Interviewer: What surface does this nanobody cover on its target, a SnoaL-like domain-containing protein from Actinomycetes?

The target sequence is: MTETQQVPTAGFVPSEADVASVLQWFERFDALAAAQDYEGMADVAVFPLNEVTDDGKGNGKAEQLGRESYVAQMAQVMGGAGDVQLSTTRTPHFLSDSLVFVISDGTMTYEGHVTPIRYGDLLIRIDGEWKFQTMVQGGWA

The starting binder is: QLQLVESGGGLVQAGGSMRLSCAASRNIDYFLMGWHRQAPGKQRELVAKIVDGSTNYADSVKGRFTISRDNTKNTVYLQMNSLKVEDTAVYYCAAIPKYSPFVYWGQGTQVTVSS

Predicted complex (target, then binder):
């Protein structure tokens, strides 16, 4: 009897279904954002929500948001943003069947300006559902 | 929808000073604000940014330019002192909302420094 042992030495290998579930989550999240459904966006997040960005002095900065703060900030930031055009490619990097870091790369077009964008999100799976837990947004390009 | 309108540009002699303003159509409390510039034939470059009261400058303007913001007027300023011919460019105001990948740009204002 011959057995083949294929154990990845580089870590977790997700199924096609796992990858599809993450990409489908982003389609839903993007639709909620386009509809300005900030409470809906908060429903698919974990609070406290981590935001990681730059401090403007060459350092990283992390802070945590509660649900009410998140909703209020999204309403102020995204209100009336219907003319923004995004073209993104999302690359999931699974750490386990319940942890995935997703890199989004692409461009944003607004009022004739084309700007490259790149950011990251940590999603975690809770009771079979992906939830947004951390956003990583770089500073000024 | 956030709109940014720059003003204050124009012609100035080398060694002079000029102040640019960027008026936002909405509250800017949750935005990272900055100034970029683009000289003819060159790539757009960051000049100055302000993040939660912390400021950062390109090496070429440090000590000469000052970014500031007045949230009660939804306005960001760039004070430019000791201007050089090399500072000639279109200057753009930019805003990045916290917790969003969006970048909003103004239309730009021309600064021309003559010797």
């Amino acid at each position: 009897m011959t057995e083949t042992q294929q154990v990845p030495t580089a870590g977790f290998v997700p199924s096609e279904a796992d990858v599809a579930s993450v990409l489908q989550w982003f389609e839903r999240f993007d639709a909620l954002a386009a509809a300005q459904d900030y409470e809906g966006m908060a429903d698919v997040a974990v609070f406290p929500l981590n935001e990681v960005t730059d401090d403007g002095k060459g350092n990283g900065k992390a802070e945590q948001l509660g649900r009410e703060s998140y909703v209020a900030q999204m309403a102020q930031v995204m209100g009336g943003a219907g003319d923004v055009q995004l073209s993104t490619t999302r690359t999931p990097h699974f750490l386990s069947d319940s942890l995935v870091f997703v890199i989004s790369d692409g461009t944003m077009t607004y009022e004739g300006h084309v700007t490259p964008i790149r950011y990251g999100d940590l999603l975690i799976r809770i009771d079979g559902e992906w939830k947004f837990q951390t956003m990583v947004q770089g500073g000024w390009a | 929808q956030l709109q940014l309108v720059e003003s204050g540009g124009g012609l100035v002699q080398a060694g002079g000073s000029m102040r640019l303003s960027c008026a936002a159509s909405r509250n800017i409390d949750y935005f990272l604000m900055g100034w970029h510039r683009q000289a003819p034939g060159k790539q757009r470059e960051l000049v100055a940014k302000i993040v939660d009261g912390s400021t950062n400058y390109a090496d070429s303007v440090k000590g000469r330019f000052t970014i500031s913001r007045d949230n009660t007027k939804n306005t960001v300023y760039l004070q430019m002192n000791s201007l050089k011919v090399e500072d000639t460019a279109v200057y753009y105001c930019a805003a990045i909302p916290k917790y969003s990948p969006f970048v909003y740009w103004g239309q730009g204002t021309q600064v021309t420094v003559s010797s």

Designer: It covers a target helix from Q73 to M78, strands bearing E51, M108 and M135, and loops around G56 and W140. The binder's CDR3 loop supplies much of the contact. Numbering is sequential along each chain. All structures and binding effects here are computed, not measured.

Interviewer: In the first trial, how well does the binder bind after K49L?

Designer: Probably about as well as before, so the starting design remains our baseline. In CDR2, lysine rests against target G56, whereas leucine meets target H113. The whole pose differs, which obscures the side chain's own effect.

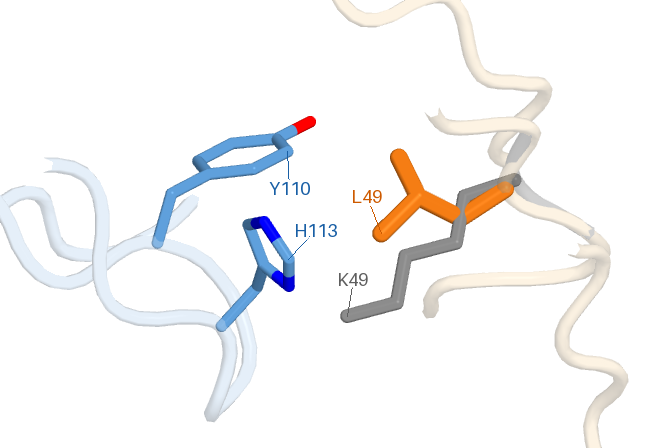
K49L near target Y110 and H113 (blue), with the old side chain gray, the new one orange and the old binder overlaid on the new pose. In every panel, a dashed line is a polar contact in that particular model; the discussion ignores those that don't recur across predictions.

Interviewer: Does L32Y reduce affinity?

Designer: No, it raises predicted affinity and joins the baseline. This CDR1 position still touches target W140, and binder K98 gains a backbone hydrogen bond to target Q73. An aromatic ring may suit the broad tryptophan better than leucine does.

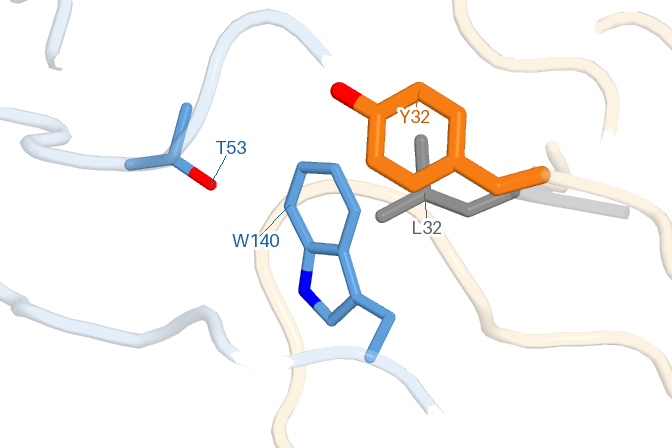
L32Y with target T53 and W140.

Interviewer: Should P97L/Y99L bind worse than the baseline?

Designer: Yes, it is predicted to, so neither CDR3 mutation stays. L97 adds target M74 to its contact with V77. L99 finds greasy neighbors but loses tyrosine's hydrogen bond to target E63. Either change could be responsible.

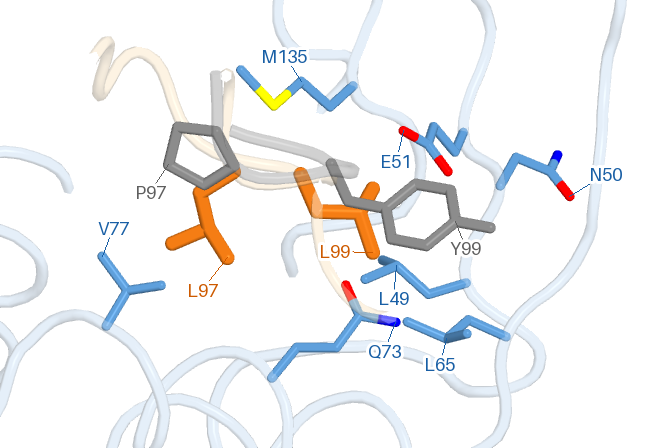
P97L/Y99L with target E51, L65, V77 and M135.

Interviewer: Gain, loss or no change from K98Y?

Designer: A predicted loss. The CDR3 backbone bond to target Q73 disappears, and tyrosine only grazes target G138 and G139 in an altered pose. The ring may not fit the earlier loop arrangement.

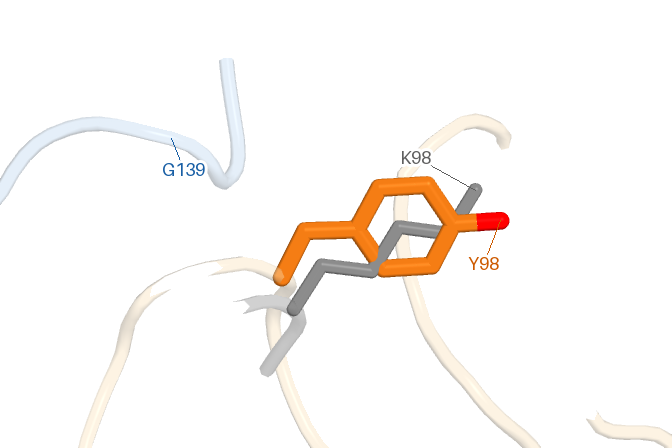
K98Y near target G139, with the old binder overlaid on the new pose.

Interviewer: How well does it bind after S100Y?

Designer: Probably better, and the mutation is kept. In CDR3, serine hardly reaches target Q137, while tyrosine settles against target A33, M74 and M78. It likely fills hydrophobic space that serine leaves empty, although binder F102 gives up its own contact with M78.

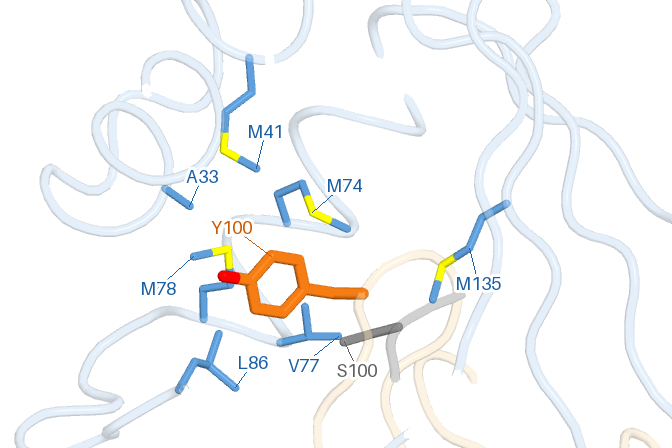
S100Y with target A33, M74 and M78.

Interviewer: Does V51P weaken binding?

Designer: Yes, sharply, in the prediction. This CDR2 residue trades target D55 for G56 and W140, while binder Y30, Y32 and L46 lose contacts. Proline restricts the backbone and lacks an amide hydrogen, which may unsettle the surrounding structure.

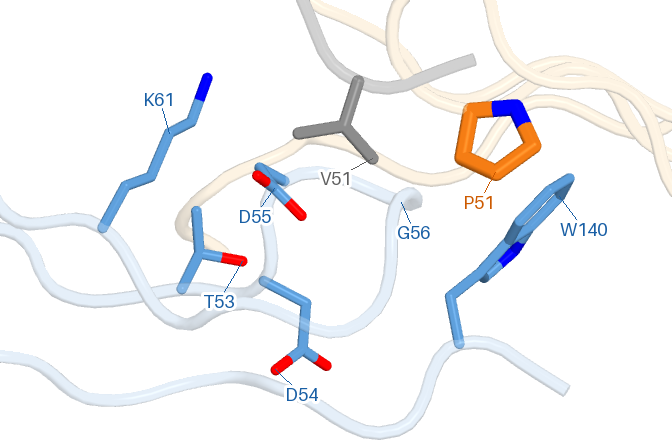
V51P with target D55, G56 and W140.

Interviewer: Would you expect I96L to bind worse than the baseline?

Designer: Yes, worse is the expectation. Both side chains touch target W140 from CDR3, so that contact doesn't explain it. Different branching may nudge the binder, since its L46 leaves target A141 and its Y99 leaves target N50.

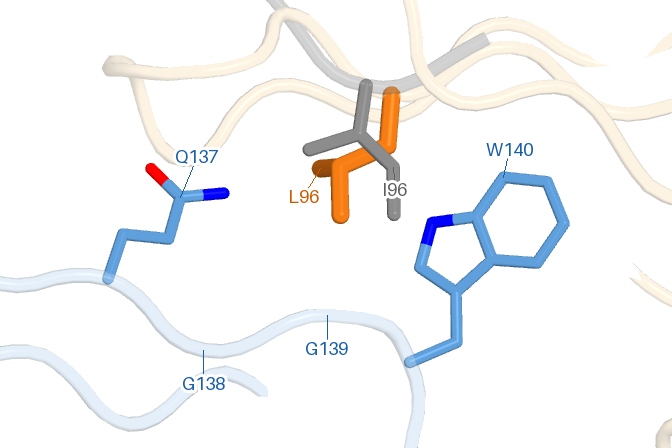
I96L with target G139 and W140.

Interviewer: Is F102L a gain, a loss or neither?

Designer: Neither, by prediction, so F102 stays. Leucine keeps target L86 and M108 but loses V84. A smaller hydrophobic side chain seems adequate at this CDR3 position.

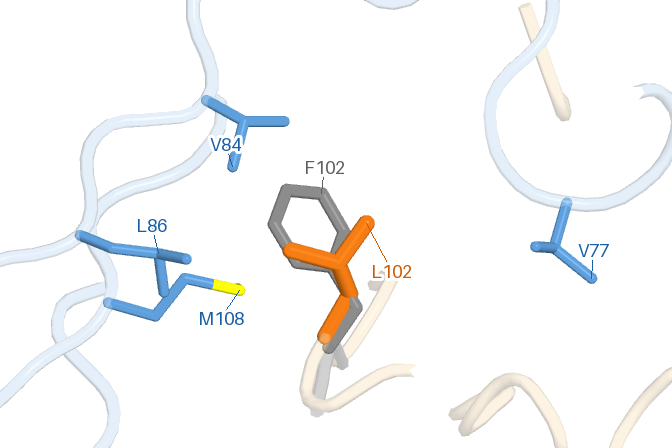
F102L with target V84, L86 and M108.

Interviewer: How does binding fare after I96F/Y99M?

Designer: Probably less well, so the baseline holds. F96 still meets target W140. M99 shifts toward target Y70, M74 and M135, losing the hydrogen bonds to E51 and E63. That shift may be costly, but this trial cannot separate the mutations.

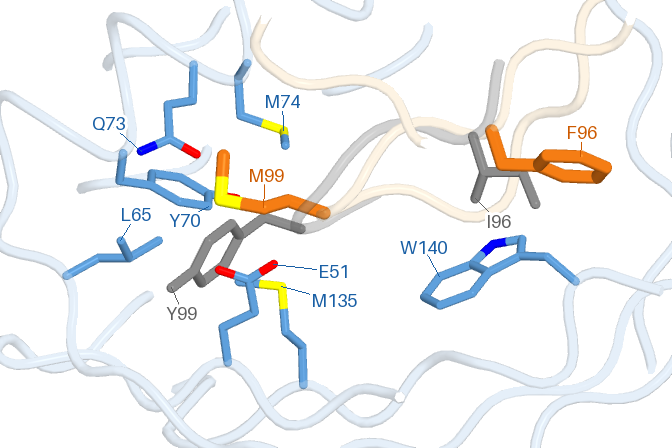
I96F/Y99M with target E51, Y70, M74, M135 and W140.

Interviewer: Does V51F/Y100W lower affinity?

Designer: Yes, computed affinity falls a long way. F51 loses target D55 and only brushes K61. W100 keeps target A33 and M78, exchanging M74 for F29 and M41. Either larger ring might displace the binder, whose Y32 loses a hydrogen bond to target E51.

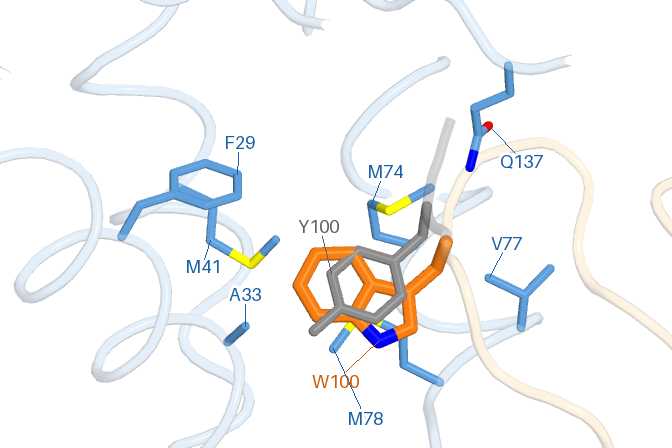
Y100W with target F29, A33, M41 and M78.

Interviewer: Should Y104P bind worse than the baseline?

Designer: Yes, far worse, as modelled. At the end of CDR3, tyrosine lies against target Y110 and hydrogen-bonds to the backbone of target V77. Proline cannot make that bond and scarcely reaches Y110. It may also distort the loop.

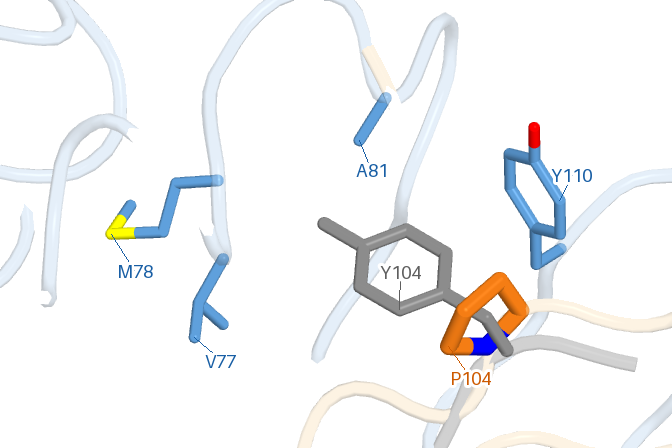
Y104P with target V77 and Y110.

Interviewer: Gain, loss or no change from I96W/Y99F?

Designer: A predicted gain, and both enter the baseline. W96 spans target A141 as well as W140. F99 loses the hydroxyl's bond to target E63, but keeps its backbone bond to E51 and its packing against L49, N50 and L65. Binder Y32 switches its hydrogen bond from target E51 to K61, and binder K49 bonds to the backbone of target G139. Broader packing may help, though neither mutation can be credited alone.

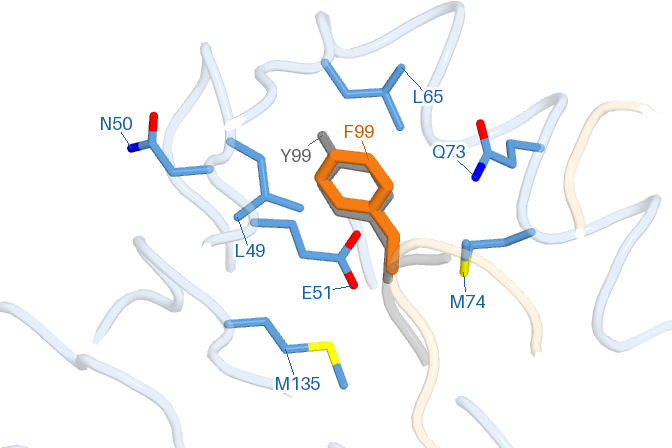
Y99F with target L49, N50, E51 and L65.

Interviewer: How well does it bind after reverting with Y32L?

Designer: Probably much less well, so tyrosine stays. Leucine still touches target W140 but cannot hydrogen-bond to target K61, and binder Y30, K49 and V51 lose contacts too. Tyrosine seems to support the wider patch.

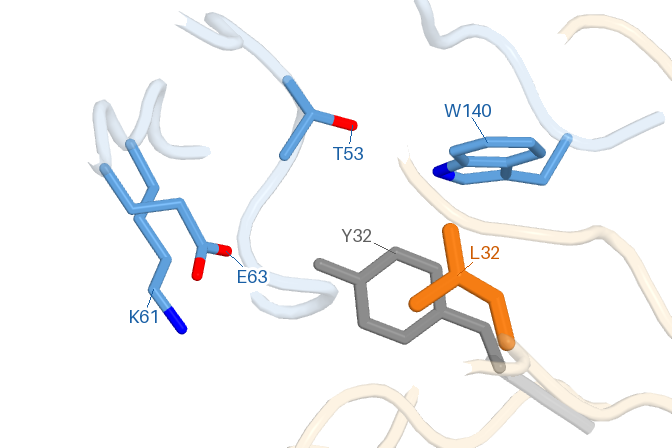
Y32L with target K61 and W140.

Interviewer: Does W96L/Y100S reduce affinity?

Designer: Yes, the predicted drop is large. L96 keeps target W140 but swaps A141 for G139. S100 makes a backbone bond to target Q137 while abandoning M74 and M78. This agrees with the earlier single mutations, where leucine at 96 and serine at 100 each do less well.

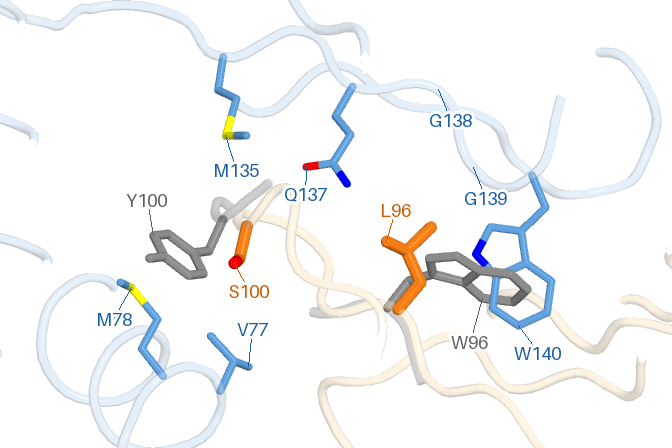
W96L/Y100S with target M78, Q137, G139 and W140.

Interviewer: Is Y100M/P101L expected to bind worse than the baseline?

Designer: Yes, much worse is expected. M100 keeps target M78 but trades M74 for V77, and L101 keeps target Y119 while exchanging M135 for M108, I117 and Q137. Binder P97 and K98 lose backbone hydrogen bonds. Replacing a ring and a proline with flexible residues may loosen CDR3.

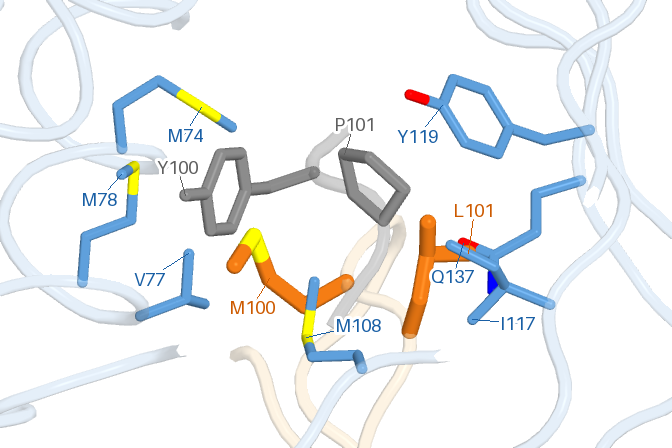
Y100M/P101L with target M74, M78, I117 and Y119.

Interviewer: Gain, loss or no change with F102Y?

Designer: No real change is predicted, and phenylalanine remains. Tyrosine keeps target V84 and M108, exchanging Y110 for M78 and L86. Its hydroxyl finds no hydrogen bond to the target, so general hydrophobic coverage may be what counts.

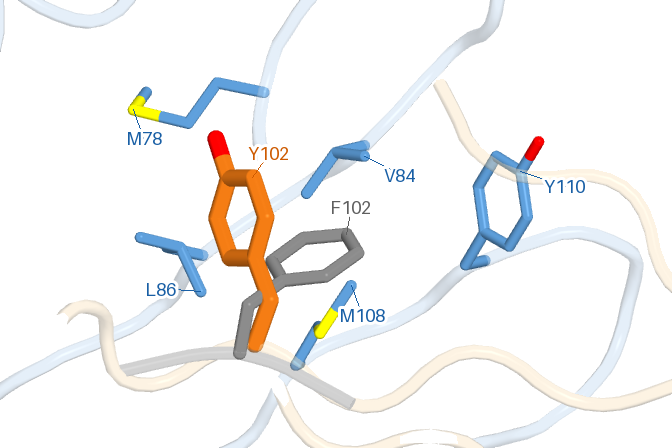
F102Y with target M78, V84, L86, M108 and Y110.

Interviewer: After S54Y/P97W, how well does it bind?

Designer: Probably about as well as before, so neither is kept. In CDR2, Y54 adds a hydrogen bond to its target neighbor K57 and reaches G56. W97 keeps target V77 and adds Q73 and M74. Hydrogen bonds lost by binder Y32 and K98 may offset these additions.

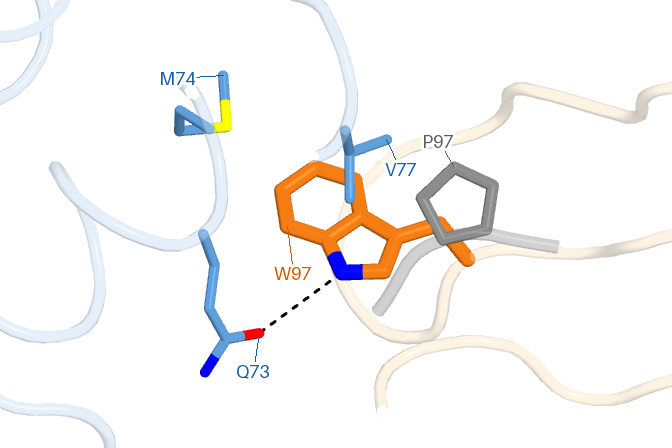
P97W with target Q73, M74 and V77.

Interviewer: Which design comes out best overall?

Designer: The one carrying L32Y/I96W/Y99F/S100Y. It is predicted to bind far better than the start, with moderate confidence in the modelled interface.

Its sequence is: QLQLVESGGGLVQAGGSMRLSCAASRNIDYFYMGWHRQAPGKQRELVAKIVDGSTNYADSVKGRFTISRDNTKNTVYLQMNSLKVEDTAVYYCAAWPKFYPFVYWGQGTQVTVSS

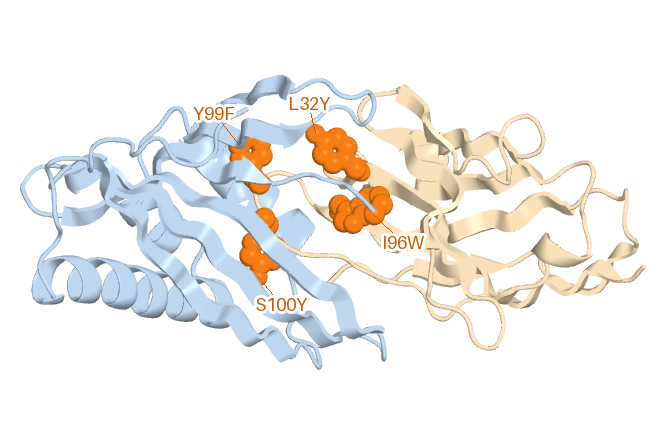
The final complex, with the target pale blue, the binder pale orange and side chains differing from the start as orange spheres.

Interviewer: What does this target want from a binder?

Designer: The predictions favor aromatic side chains at particular sites. The clearest cases are binder Y32 beside target W140 and binder Y100 against target M74 and M78. Binder W96 and F99 are favored as a pair, the first over target W140 and A141, the second along the strands bearing E51 and L65. Binder Y104 is worth keeping against target Y110, while binder position 102 accepts phenylalanine, leucine or tyrosine.

In the binder, the predictions disfavor proline at 51 or 104, tyrosine at 98, and leucine at 32 or 96. Designs lacking a ring at 99, or with tryptophan or methionine at 100, also fare worse, though always alongside another mutation. Added bulk appears to help only where it fits the surface and suits the neighboring loops.